The target was the DUF4116 domain-containing protein from Neochlamydia sp. TUME1, possibly a single domain of it.

Target sequence: MRLSSKTVRRFIMLLAQHYRIIGKSFLALFKKKGLALQYASEELRNHEEIVLAAVQQDSRALRYASHKLQKDLKPMVRQEQTNL

Starting antibody Fv, numbered sequentially along each chain: VH: QVQLQQSDAELVKPGASVKISCKASGYTFTKLYTHWAKQKPEQGLEWIGYISLLYDEIKYNEKFKGKATLTADKSSSTAYMQLNSLTSEDSAVYFCKRGTYGHWGQGTTLTVSS VL: DIQMTQSPASLSVSVGETVTITCRASENIDGQLAWYQQKQGKSPQLLVYAASELEDGVPSRFSGSGSGTQYSLKINSLQSEDFGSYYCQHSYDGLLTFGGGTRLEIK

Modelled complex:
Amino acid sequence: MRLSSKTVRRFIMLLAQHYRIIGKSFLALFKKKGLALQYASEELRNHEEIVLAAVQQDSRALRYASHKLQKDLKPMVRQEQTNL
Amino acid sequence: QVQLQQSDAELVKPGASVKISCKASGYTFTKLYTHWAKQKPEQGLEWIGYISLLYDEIKYNEKFKGKATLTADKSSSTAYMQLNSLTSEDSAVYFCKRGTYGHWGQGTTLTVSS
Amino acid sequence: DIQMTQSPASLSVSVGETVTITCRASENIDGQLAWYQQKQGKSPQLLVYAASELEDGVPSRFSGSGSGTQYSLKINSLQSEDFGSYYCQHSYDGLLTFGGGTRLEIK
């Protein structure tokens, strides 16, 4: 059984639209409540855009990110004091 | 080292516009919000808004909608704030800052004099 | 929006004294509060984030506390370099709001 090119394109568009809507919902959640990251799946806690949204809302959220992202993002989200 | 280098002080007449720059170095400029704040003499800090290239998003404090326009240039790692229809009420020091708690620029003094 | 009320507006004290500065939010901000020090003619510098977390390099005589709507910055054994202005900032709603500031002057 062979699917038409129109059917395949429609299927890909529906998947892309669905994925975008779900992604927007997660992003919006963490922009409002960064500490909600502690309840997120391991996949979401390793998702850089999600983690950055959470941490910029509440810097304490960084400790719930994956270990990789904790190391990668810590220098970017903290200010270092000058000891003059 | 993280640095936010702002453009020089401006002295302008009422009704003019100015564009203040904030050049970022020492971090991935596109991944963090750039916030802007206003500080009038003997007054506190007032948040103007932020721009995010990562999320393609700009947010303004309602008080500054129409007064301030935020833009950014990814290739030069520079954020900009344009202030329009200047009055003496706009005389202040303006700061850019990285992220929620992050580094601040050195400030740009704007003087609007008749 | 969430209002911030910072007090006192100014304070005249001597070196060696202990100072407490307070910020009250109009709504619960769940510990999403920072404290900044600003010397005259300089940009603000972070002292405390997340209500009570001391930023690296800040002297231990500074401490932050509070929860809900009430937050404080305490400076023990004030030093000459501690004079200047202090501001709180919340970020609870993803937007920033600053307190009105406290000018700390030498008596």

All structures and effects on binding described here were computational predictions, not laboratory measurements.

## Candidate 1

For the heavy L32F variant, predicted affinity fell sharply relative to the starting design. Heavy Leu32, in CDR-H1, had packed against target Gln56 and Met76, whereas the variant could not be placed reliably on the target. The site probably lacked room for an aromatic ring. The starting design remained the current lead.

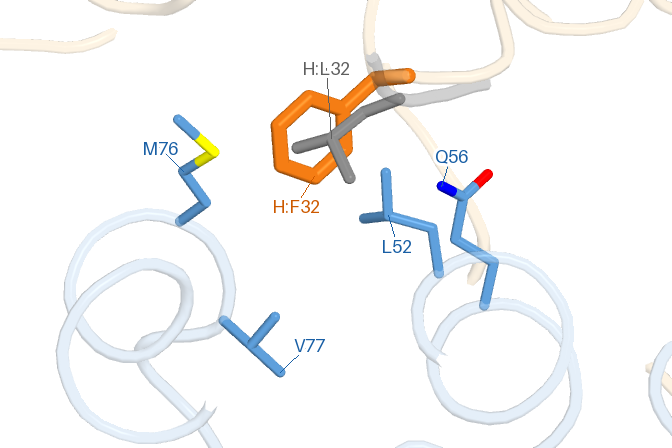
Heavy L32F near target Leu52, Gln56, Met76 and Val77, with the old side chain gray, the new one orange and target residues blue. Here and below, any dashes link polar atoms that lie close in one sampled model; some don't hold up in repeat predictions, and the text doesn't count them.

## Candidate 2

Benchmarked against the current lead, heavy L54D + light D30E + light S91Q ranked far lower for predicted binding. Heavy Leu54 (CDR-H2) had rested on target Glu49 and Leu52, the light Asp30 backbone (CDR-L1) had hydrogen-bonded to target Arg60, and light Ser91 (CDR-L3) had grazed target Gln57. No dependable complex emerged. An aspartate beside target Glu49 could have caused repulsion, although its effect was not isolated.

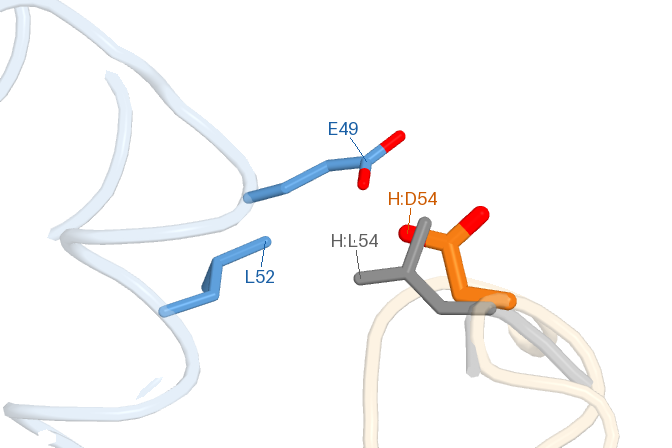
Heavy L54D near target Glu49 and Leu52, with the variant laid onto the earlier pose.

## Candidate 3

Light E55L strengthened predicted binding and became the current lead. Light Glu55, in CDR-L2, had formed a salt bridge with target Arg78, packed on target Gln79 and hydrogen-bonded to the target Glu80 backbone. Leucine instead lay against target Gln81 and Thr82 in a shifted pose. Heavy Gly26, Arg98 and Tyr101 gained hydrogen bonds to target Gln79 or Glu80, while several contacts were lost, including that of light Asp30 with target Arg60. Removing a charge that was costly to bury may have let the target's C-terminal loop settle more favorably.

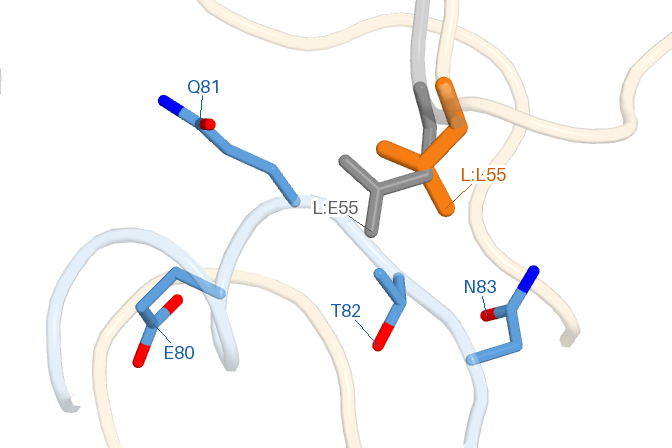
Light E55L near target Glu80, Gln81, Thr82 and Asn83, with the old binder laid onto the new pose.

## Candidate 4

With light Y49F, predicted binding came out about equal to that of the current lead. The framework tyrosine had both packed against and hydrogen-bonded to target Gln81; phenylalanine kept only the packing. The hydroxyl therefore appeared to contribute little, and the substitution was not retained.

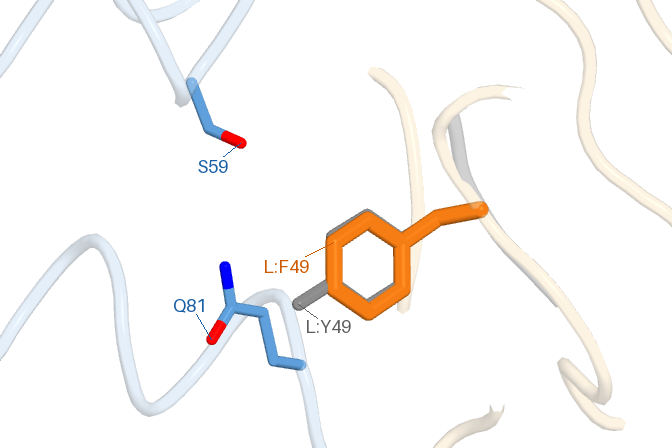
Light Y49F near target Ser59 and Gln81, with the old binder laid onto the new pose.

## Candidate 5

According to the structural model, heavy L32G + heavy Y55F + light L55F greatly decreased binding. Heavy Tyr55 (CDR-H2) had packed among target Leu27, Lys31, Glu49 and Ala53, hydrogen-bonding to the backbone of the last two. The variant lacked that hydroxyl and the heavy Leu32 side chain that met target Gln56 and Met76, and it put a larger group where light Leu55 had met target Gln81 and Thr82. Its placement was uncertain, and any of the three could have been responsible.

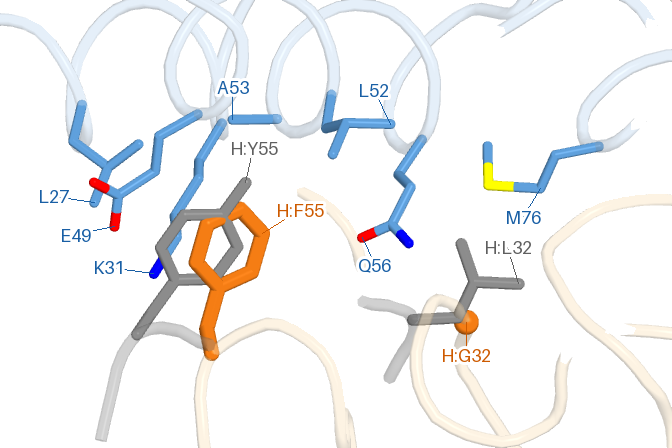
Heavy Y55F + heavy L32G near target Leu27, Lys31, Glu49, Leu52, Ala53, Gln56 and Met76.

## Candidate 6

Predicted binding with heavy G99Q + heavy T100F + heavy Y101P + light L55V improved, and all four were carried forward. In CDR-H3, heavy Gly99 had scarcely reached the target, whereas glutamine packed on target Gln56 and hydrogen-bonded to its backbone. Heavy Phe100 traded the threonine's hydrogen bond to that backbone for broad contact with target Val55, Gln56, Ser59, Met76 and Val77. Heavy Pro101 lost the tyrosine's backbone bond to target Glu80 and only brushed target Gln79.

The pose shifted again. Light Val55 lay along target Gln79, Glu80 and Gln81, and target Gln79 exchanged its earlier heavy-chain partners for heavy Gly102 and light Leu46. Covering a partly hydrophobic patch plausibly helped, but no substitution could be credited alone.

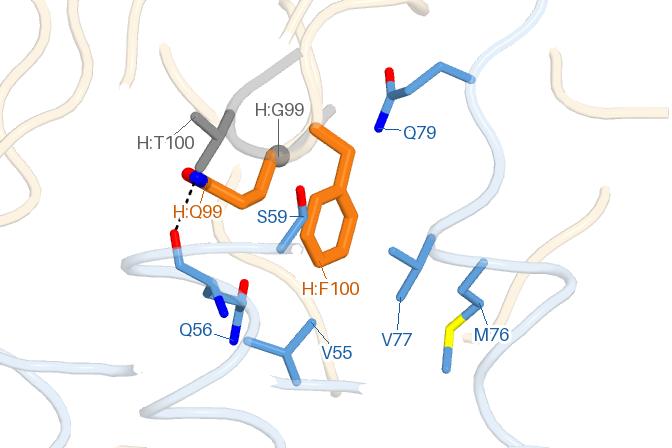
Heavy T100F + heavy G99Q near target Val55, Gln56, Ser59, Met76, Val77 and Gln79, with the old binder laid onto the new pose.

## Candidate 7

For the light S52T variant, predicted affinity stayed about level with the current lead. Neither residue at this CDR-L2 position contacted the target consistently, so the added methyl group presumably had nothing to engage. Serine was kept.

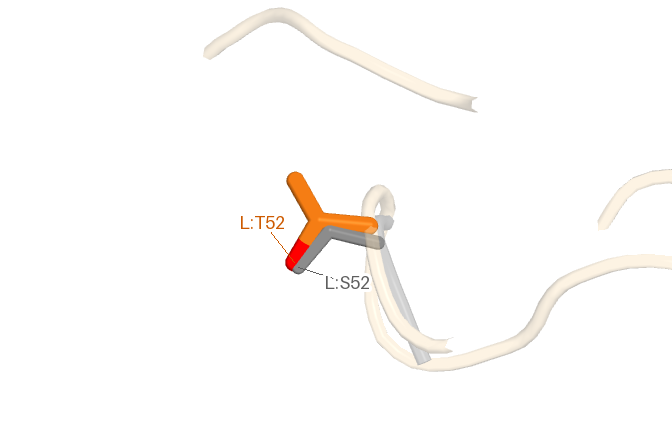
Light S52T, with no target residue close enough to be drawn.

## Candidate 8

Against the current lead, heavy Y55E + heavy R98N + heavy F100D + light D30N ranked far lower for predicted binding. No reliable pose was found. Two well-packed aromatic rings had become carboxylates, one beside target Glu49 and the other by target Val55, Met76 and Val77. Asparagine was also probably too short to reproduce the hydrogen bond from heavy Arg98 to the target Met76 backbone. Any relief from neutralizing light Asp30, which lay near the like-charged target Asp58, could not be judged in this combination.

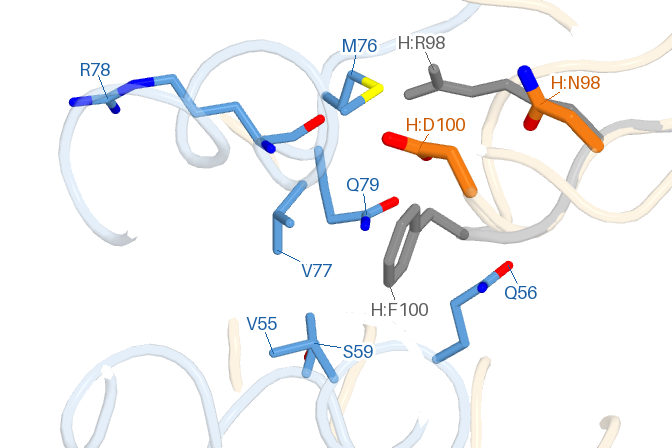
Heavy F100D + heavy R98N near target Val55, Gln56, Ser59 and Met76 through Gln79, with the variant laid onto the earlier pose.

## Candidate 9

Heavy K31V + heavy Y55L + heavy R98D + light A50S severely weakened predicted binding. The model gave no trustworthy arrangement for the complex. Valine could not form the salt bridge that heavy Lys31 had made with target Glu48, and neither leucine nor aspartate was likely to replace the hydrogen bonds from heavy Tyr55 and Arg98 to the target backbone. Light Ala50, which had packed on target Arg60, also became more polar. The individual costs remained unresolved.

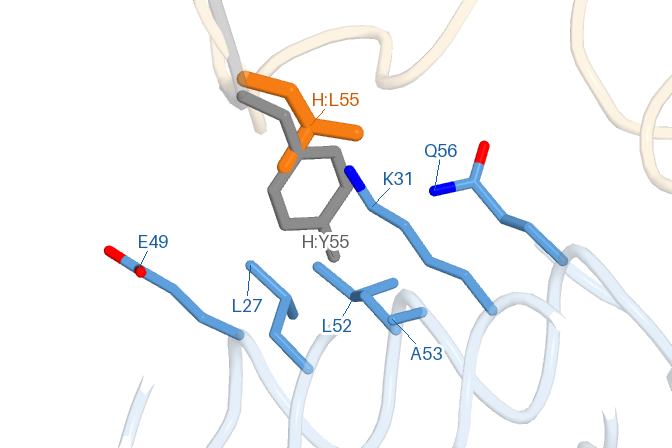
Heavy Y55L near target Leu27, Lys31, Glu49, Leu52, Ala53 and Gln56, with the variant laid onto the earlier pose.

## Candidate 10

With heavy F100P + heavy P101H + light Q32G, predicted binding came out stronger, making this candidate the current lead. Heavy Pro100 covered less of the target than phenylalanine had, keeping Ser59 and Val77, but added a backbone hydrogen bond to target Gln79. Heavy His101 packed on that glutamine and hydrogen-bonded to target Ser59, where proline had made almost no contact. Light Gly32 (CDR-L1) gave up the glutamine's hydrogen bond to target Gln57 and its packing on target Asp58.

Elsewhere, the light Ser91 backbone bonded to target Gln57, heavy Tyr50 bonded to target Lys31, and light Tyr92 moved from target Lys33 to Lys32, while heavy Tyr55 lost some packing. The new polar contacts may have outweighed the lost surface, although the three substitutions were assessed only together.

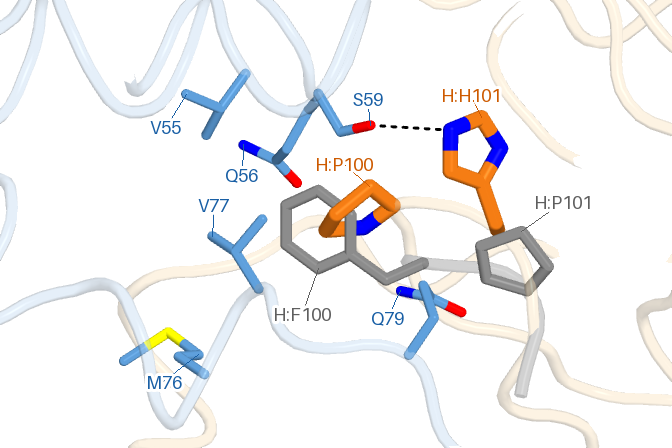
Heavy F100P + heavy P101H near target Val55, Gln56, Ser59, Met76, Val77 and Gln79.

## Candidate 11

According to the model, light S91K decreased binding and was set aside. Lysine kept the backbone hydrogen bond to target Gln57 and added packing against it. Heavy Leu54 and Tyr55 also gained packing, but heavy Pro100 lost contact with target Ser59, and heavy Tyr50 with target Lys31. The long, charged side chain may have disturbed its surroundings, though the contacts did not clearly explain the decline.

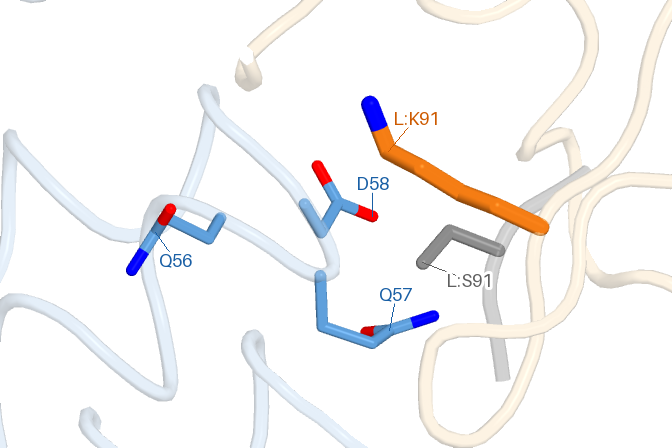
Light S91K near target Gln56, Gln57 and Asp58.

## Candidate 12

Predicted binding with heavy R98V + heavy P100L + light D56N + light S91L worsened. Heavy Val98 lost the arginine's hydrogen bond to the target Met76 backbone and made no lasting contact. The other three added packing: heavy Leu100 reached target Val55, Gln56 and Met76 while leaving Ser59, light Asn56 (CDR-L2) met target Glu80, and light Leu91 met target Gln57. Heavy His101 no longer packed on target Gln79. The extra packing evidently did not compensate, and the missing arginine was one plausible cause.

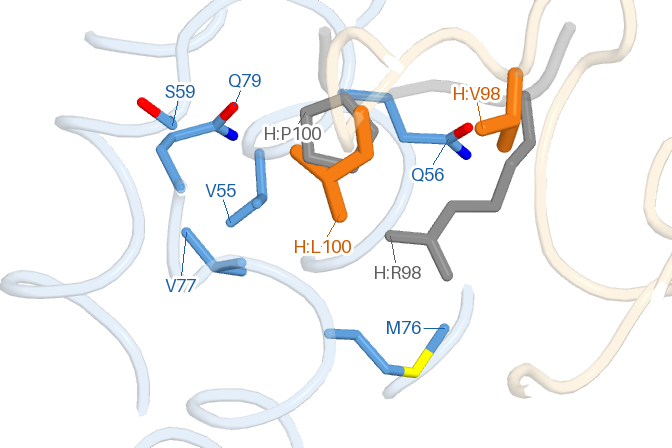
Heavy P100L + heavy R98V near target Val55, Gln56, Ser59, Met76, Val77 and Gln79.

## Candidate 13

For the heavy Q99S variant, predicted affinity was essentially unchanged, and glutamine was kept. Serine still packed against and hydrogen-bonded to target Gln56, though no longer to its backbone, suggesting that either polar residue could serve. The bond between heavy Tyr50 and target Lys31 disappeared here too, so its loss alone was unlikely to explain the declines in candidates 11 and 12.

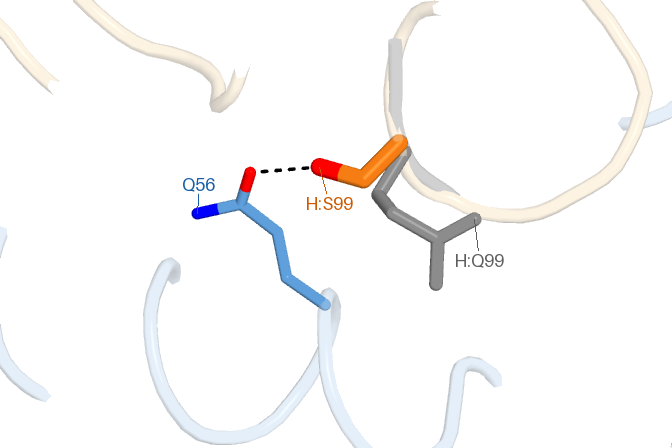
Heavy Q99S near target Gln56.

## Candidate 14

Compared with the current lead, heavy Y27D + heavy Y50L + heavy P100S + light Y92M ranked far lower for predicted binding. Heavy Ser100 merely grazed target Gln56, losing the proline's packing and its backbone bond to target Gln79. Heavy Asp27 and Leu50 made no stable contacts, whereas the tyrosines had brushed target Met76 and bonded to target Lys31, respectively. Light Met92 preserved packing on target Lys32. The pose shifted, and heavy Arg98, light Tyr49 and light Val55 all lost contacts along target Met76 to Glu80, suggesting a loosened hold on that segment.

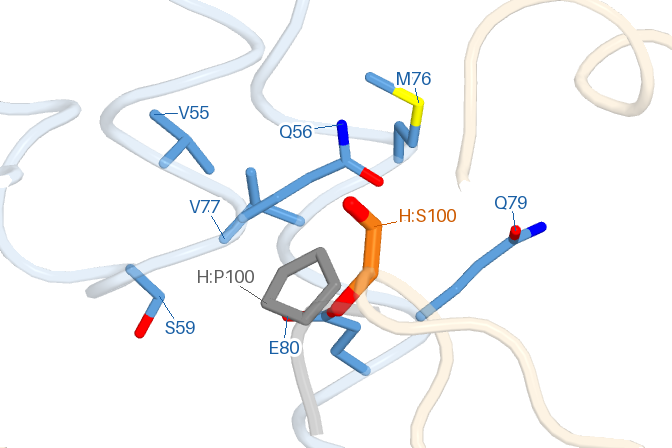
Heavy P100S near target Val55, Gln56, Ser59, Met76, Val77, Gln79 and Glu80.

## Candidate 15

Heavy Y33D + heavy Y55F + heavy P100F + heavy H101I greatly weakened predicted binding. The complex could not be modelled with confidence. The variant lacked the heavy Tyr33 ring that had packed on target Gln56, the heavy Tyr55 hydroxyl, and the heavy His101 side chain that had bonded to target Ser59. Phenylalanine at heavy position 100 had been accommodated in candidate 6, so the other substitutions or the altered loop context were likelier causes.

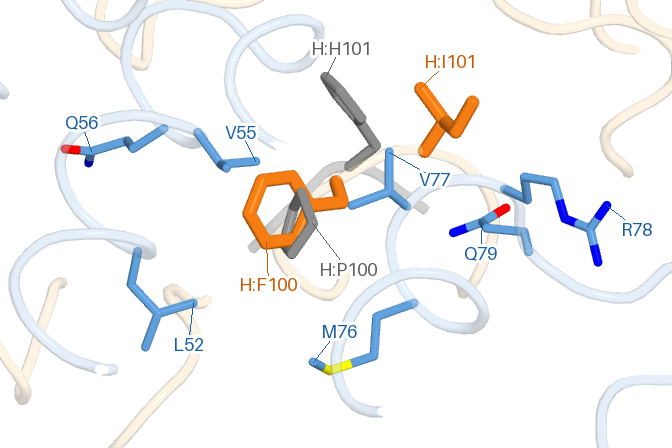
Heavy P100F + heavy H101I near target Leu52, Val55, Gln56 and Met76 through Gln79.

## Final design and target preferences

Candidate 10 was the best design overall, with a confidently modelled interface and far stronger predicted binding than the starting design. It carried heavy G99Q + heavy T100P + heavy Y101H + light Q32G + light E55V.

Final sequence: VH: QVQLQQSDAELVKPGASVKISCKASGYTFTKLYTHWAKQKPEQGLEWIGYISLLYDEIKYNEKFKGKATLTADKSSSTAYMQLNSLTSEDSAVYFCKRQPHGHWGQGTTLTVSS VL: DIQMTQSPASLSVSVGETVTITCRASENIDGGLAWYQQKQGKSPQLLVYAASELVDGVPSRFSGSGSGTQYSLKINSLQSEDFGSYYCQHSYDGLLTFGGGTRLEIK

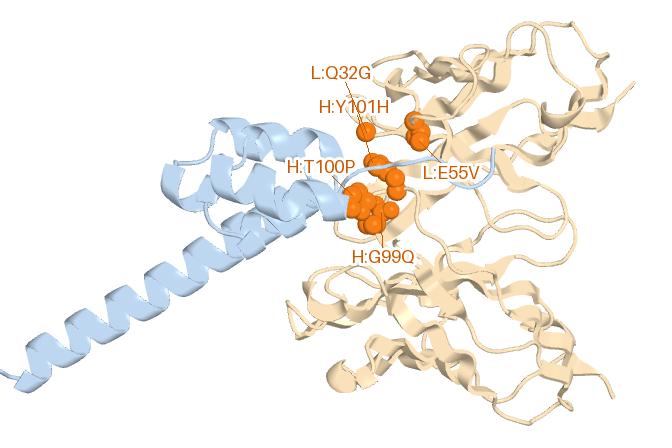
The final complex, with the target pale blue, the binder pale orange and side chains that differ from the start shown as orange spheres.

On the target's helices, the predictions favored leucine at heavy 32 and tyrosine at heavy 33 against target Gln56, a positive heavy Lys31 opposite target Glu48, and a nonpolar heavy Leu54 beside target Glu49. They also favored retaining heavy Tyr55 and Arg98, which hydrogen-bonded to the target backbone. Every candidate replacing either fared worse, although always alongside other substitutions.

In CDR-H3, a neutral polar residue at heavy 99 suited target Gln56, and the best design paired heavy Pro100 with His101 to engage target Ser59, Val77 and Gln79. Along target Gln79 to Gln81, the predictions favored an aliphatic residue over glutamate at light 55, while either tyrosine or phenylalanine served at light 49.

The predictions argued against phenylalanine at heavy 32 and lysine at light 91, each unfavorable on its own. With less certainty, they disfavored acidic residues near target Glu49 and aspartate or serine at heavy 100.